Mutating a nanobody against human DCAMKL1

The target is human serine/threonine-protein kinase DCAMKL1: GSSGSSGKKAKKVRFYRNGDRYFKGIVYAISPDRFRSFEALLADLTRTLSDNVNLPQGVRTIYTIDGLKKISSLDQLVEGESYVCGSIEPFKKLEYTKNVNPNWSVNVKTSGPSSG

The starting nanobody, numbered sequentially rather than by an antibody scheme: QVQLQESGGGLVQPGGSLRLSCAASGFTISDANMGWFRQAPGKEREFVAASSWWEGTTNYADSVKGRFTISTDNAKNTVYLQMNSLNSGDTAVYYCAARFALSGGLDRAKYYSYWGQGTQVTVSS

All structures and effects on binding here are a model's predictions, presumably reasonable but never measured.

Does F100->W/S103->R confer improved recognition of the target? No, predicted recognition worsens. Both mutations enlarge side chains in the binder's CDR3, and the arginine adds positive charge. Neither the starting design nor this candidate can be placed reliably on the target, so contacts cannot explain the decline. The starting sequence remains the working design.

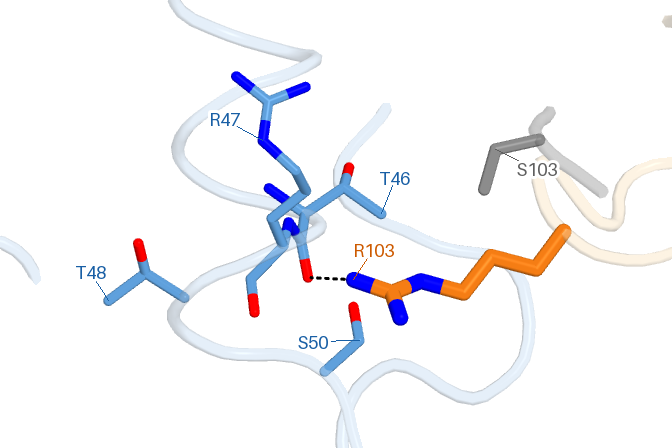
S103->R near target T46, R47, T48 and S50, with the old binder laid onto the new pose, the old side chain gray, the new one orange and target residues blue. The close-ups each come from a single predicted structure, whose polar contacts are dashed; the text follows the consensus of the predictions, so the two can differ.

Would the binder bind better or worse after D31->Q/A32->S? Far better, by prediction, and a definite pose emerges. In CDR1, Q31 rests against target K9, hydrogen-bonds to the backbone of target A10, and uses its own backbone to bond with target R34. Binder S32 also hydrogen-bonds to that arginine. Glutamine's longer, neutral side chain and serine's added hydroxyl plausibly help anchor the loop, though their contributions cannot be separated. Both enter the working design.

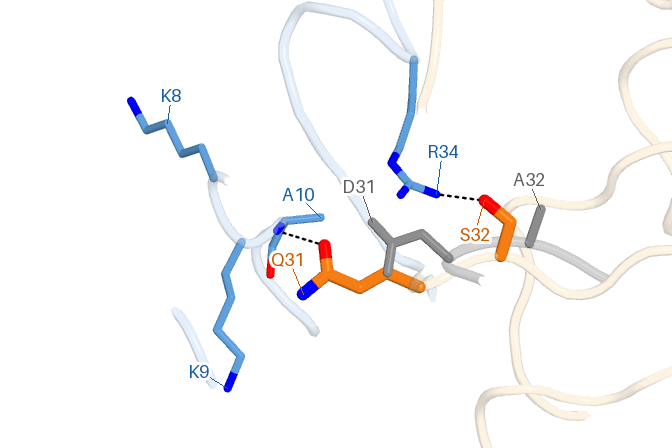
D31->Q/A32->S beside target K8, K9, A10 and R34.

If we make A101->L/S103->R, do we lose affinity? Yes, predicted affinity falls sharply. In the working design's CDR3, A101 nestles against target I26 and Y28, while S103 lies against target V27 and hydrogen-bonds to its backbone. The candidate has no dependable pose. This close approach to a target strand may leave too little room for leucine, arginine or both.

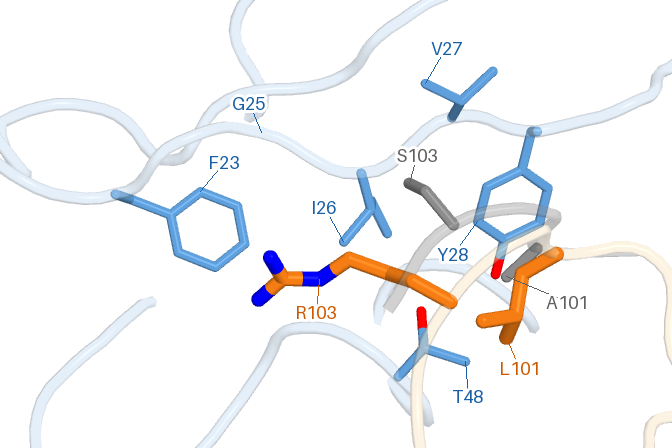
A101->L/S103->R among target residues including I26, V27 and Y28.

What's the likely effect of L102->A/A109->W? Likely a large loss in binding. In CDR3, L102 pairs its backbone with target V27 and lays its side chain along V27, Y28 and A29, whereas binder A109 only grazes target R47. After the mutations, the model cannot settle on a placement. Alanine could still make the backbone bond but gives up hydrophobic surface, and tryptophan may crowd the edge of the interface.

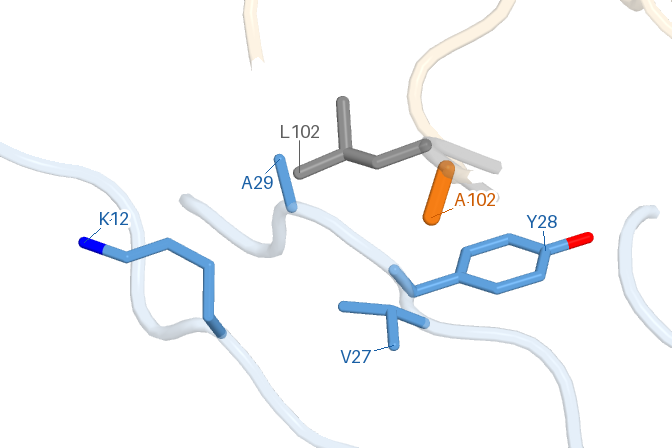
L102->A laid onto the earlier design's pose, near target K12, V27, Y28 and A29.

Does R99->L/G104->A improve recognition of the target? Yes, predicted recognition improves greatly. In CDR3, position 99 makes no lasting target contact as either residue, and A104 merely brushes target I26 where glycine had no steady partner. The pose shifts, and binder A101 and Y111 stop packing against I26. These contacts do not explain the gain. Removing a charge or stiffening the loop might help, but that is conjecture. The working design takes both mutations.

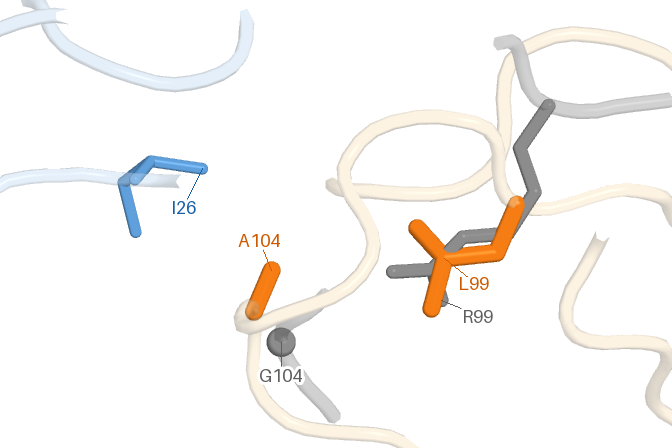
R99->L/G104->A, shown with target I26.

Would binding be better or worse after W54->R/Y112->L? Much worse, the model predicts. W54 in CDR2 sits against target V27 and W104, and Y112 in CDR3 hydrogen-bonds through its backbone to target R47. With both replaced, the pose becomes uncertain. A charged arginine probably suits that hydrophobic patch poorly, although losing the tyrosine ring could also unsettle CDR3.

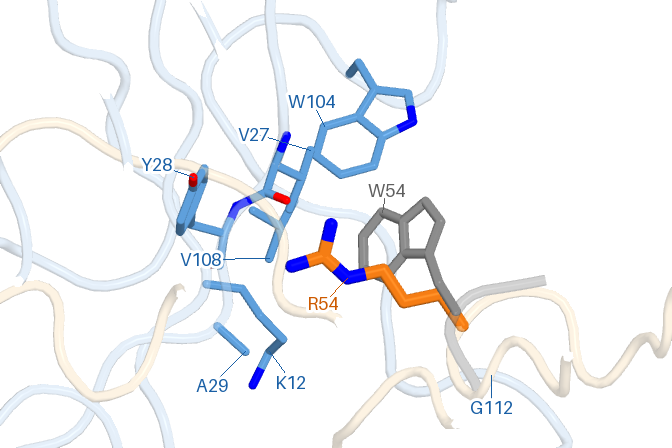
W54->R laid onto the earlier design's pose, near target residues including K12, V27 and W104.

If we make A101->I/Y112->Q, does affinity suffer? Yes, computed affinity drops steeply. Beforehand, binder A101 touches target Y28 and the backbone of binder Y112 bonds to target R47; afterward, no convincing pose remains. Branched isoleucine may be too bulky beside the strand. Glutamine retains the backbone groups of tyrosine, so any harm from it would presumably come indirectly, through loop shape.

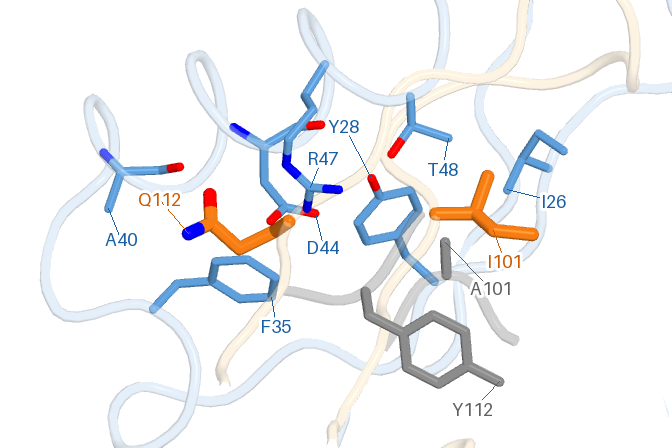
A101->I/Y112->Q laid onto the earlier design's pose, with target residues including Y28, D44 and R47.

What's the likely effect of W54->I/A101->Y? Binding is likely to weaken severely. The packing of binder W54 on target V27 and W104, and of binder A101 on target Y28, gives way to an unresolved interface. Isoleucine is hydrophobic but lacks tryptophan's broad face, while tyrosine needs far more space than alanine. Either mismatch in size could be responsible.

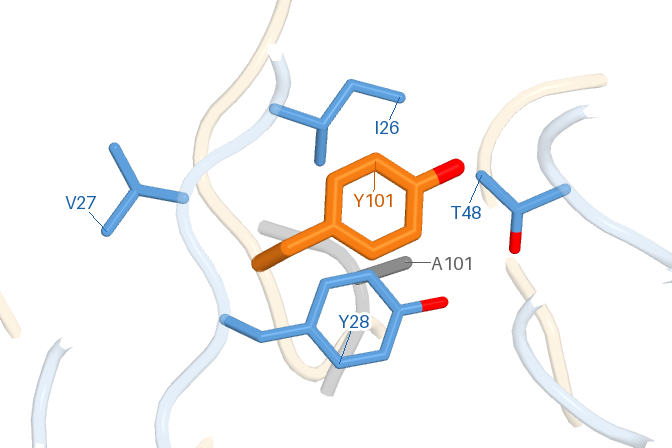
A101->Y beside target I26, V27, Y28 and T48.

Does G56->I/Y114->F confer better recognition? No, modelled recognition worsens. Position 56 in CDR2 has no consistent target contact before or after. In CDR3, Y114 hydrogen-bonds to the backbone of target R34, whereas F114 only skims that residue. Phenylalanine lacks tyrosine's hydroxyl, so the missing bond is the simplest explanation, though replacing a flexible glycine may carry its own cost.

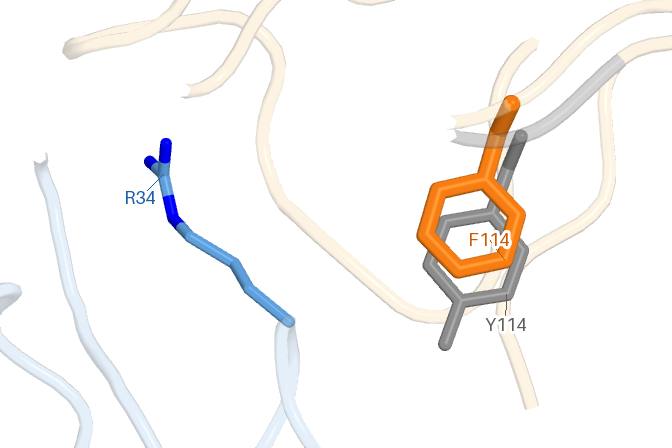
Y114->F next to target R34.

Would the binder bind better or worse after T28->M/A104->P? Far worse, according to the prediction. T28 in CDR1 makes a backbone hydrogen bond to target R34, and A104 in CDR3 lightly touches target I26. The candidate cannot be positioned with confidence. Proline restricts the backbone and removes its amide hydrogen, which could distort the neighboring strand pairing, while methionine might disturb CDR1.

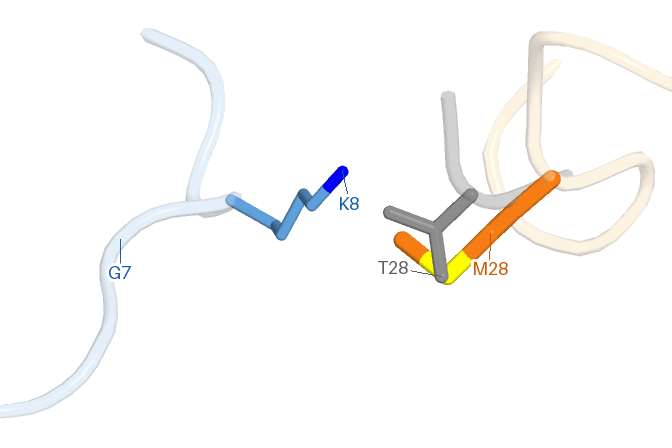
T28->M near target G7 and K8.

If we make S51->T/Y111->F, do we lose affinity? Yes, affinity is expected to fall. Position 51 in CDR2 has no steady target partner in either form. In CDR3, F111 keeps tyrosine's packing against target T48 but loses the backbone bond to target R47. Elsewhere, binder W53 gains contact with target P113, and binder Q31 loses its bond to target A10. Even these conservative mutations seem to nudge the interface enough to cost hydrogen bonds.

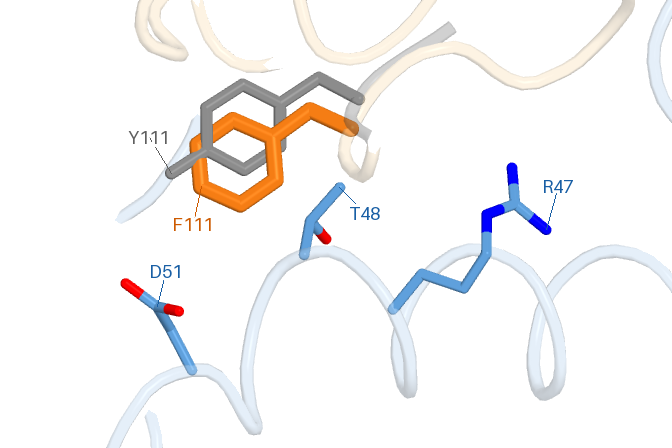
Y111->F with target R47, T48 and D51.

What is W53->E/L102->Q likely to do? It likely causes a large loss in binding. W53 in CDR2 leans on target K12, and L102 in CDR3 covers target V27 and A29 while pairing with the V27 backbone. No reliable pose survives. Although glutamate could in principle attract the lysine, both mutations trade hydrophobic surface for polar groups, which this face of the target probably accommodates poorly.

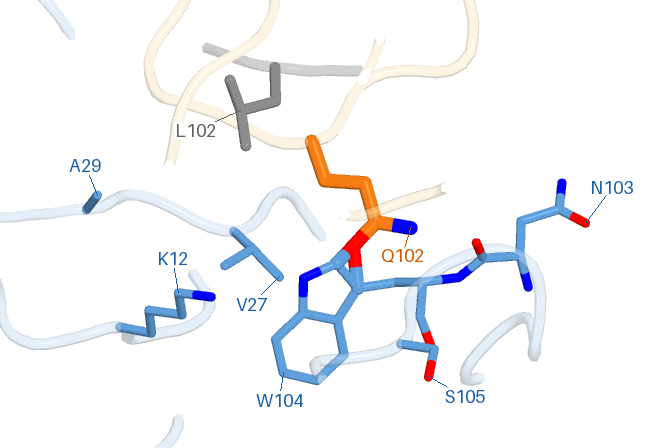
L102->Q among target residues including K12, V27, A29 and W104.

Does Y112->M/S113->R confer improved recognition? No, predicted recognition is far poorer. In CDR3, the Y112 backbone bonds to target R47, and S113 hydrogen-bonds to D44 and R47 on the target's helix. The candidate's placement is uncertain. Arginine might seem a partner for D44, but it is much longer than serine and could be repelled by R47. The methionine may contribute as well.

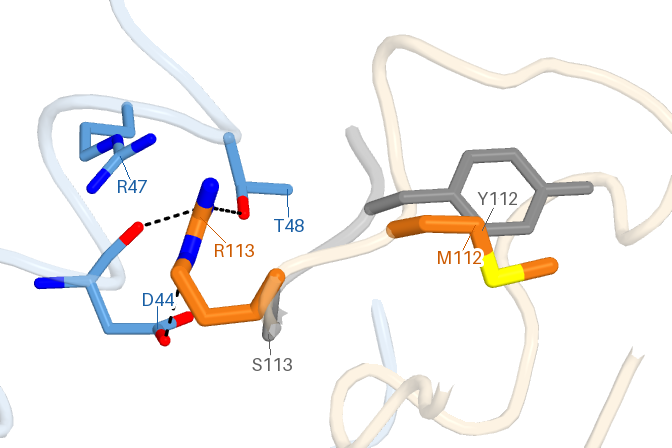
Y112->M/S113->R beside target D44, R47 and T48.

Would the binder bind better or worse after A101->S/G105->V? Much worse, in the model. Within CDR3, S101 keeps alanine's contact with target Y28 and adds target I26, while position 105 has no stable contact either way. The contacts alone do not account for the loss. Perhaps burying a hydroxyl is costly, or valine cannot adopt a turn that glycine allows.

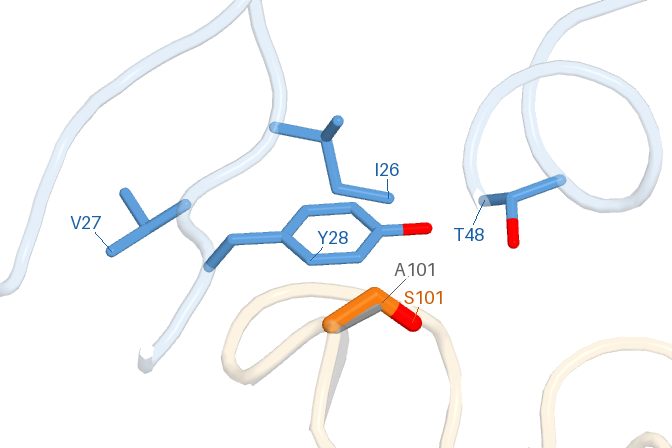
A101->S near target I26, V27, Y28 and T48.

If we make S32->Y/Y112->W, is affinity lost? Yes, predicted affinity falls a long way. S32 in CDR1 hydrogen-bonds to target R34, and Y112 in CDR3 holds target R47 through its backbone. With the larger residues, the model finds no trustworthy pose. Tyrosine carries its hydroxyl much farther out than serine, probably too far for the same bond, and tryptophan may alter how CDR3 folds.

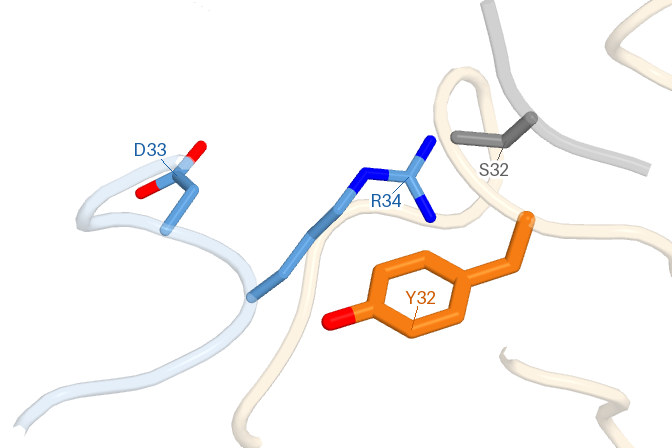
S32->Y beside target D33 and R34.

The best design overall carries D31->Q/A32->S/R99->L/G104->A and is predicted to bind far better than the start, with a confidently modelled interface: QVQLQESGGGLVQPGGSLRLSCAASGFTISQSNMGWFRQAPGKEREFVAASSWWEGTTNYADSVKGRFTISTDNAKNTVYLQMNSLNSGDTAVYYCAALFALSAGLDRAKYYSYWGQGTQVTVSS

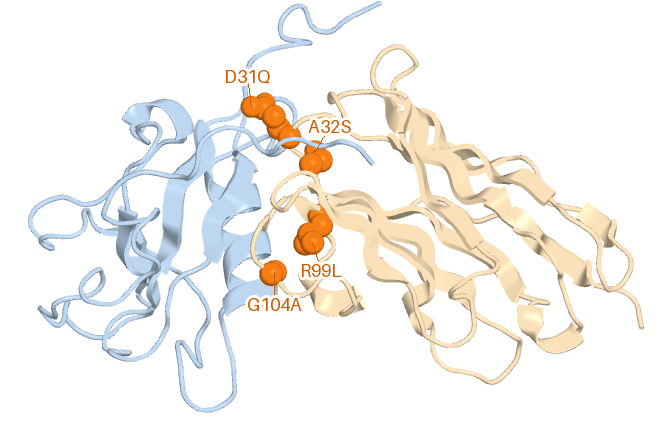
The whole final complex, with the target pale blue, the binder pale orange and the side chains that differ from the start as orange spheres.

The predictions favor a binder whose CDR3 runs along the target strand from V27 to A29, pairing backbones through binder F100, L102 and S103. The preferred pattern has aromatic F100 against target R34 and F35, small A101 against target Y28, hydrophobic L102 over target V27 and A29, and small, polar S103. In CDR2, broad aromatic side chains supply further packing, W53 on target K12 and W54 on target V27 and W104. Binder L99 and A104 are favored as a pair despite making little contact.

Two target arginines organize the polar contacts. R34 bonds with the backbones of binder T28, S30 and Q31 and with compact S32, while its own backbone bonds to binder Y114, whose hydroxyl seems worth keeping. Neutral, polar Q31 also reaches target A10. On the target's helix, R47 meets the backbones of binder K110, Y111 and Y112, and small S113 bridges it to target D44.

The predictions discourage adding bulk at binder positions 32, 101, 103 and 113, shrinking the hydrophobic residues at 53, 54 and 102 or making them polar, replacing the tyrosines at 111, 112 and 114, and putting proline at 104 or valine at 105. Because every mutation comes with a partner, each of these single-position preferences remains an inference.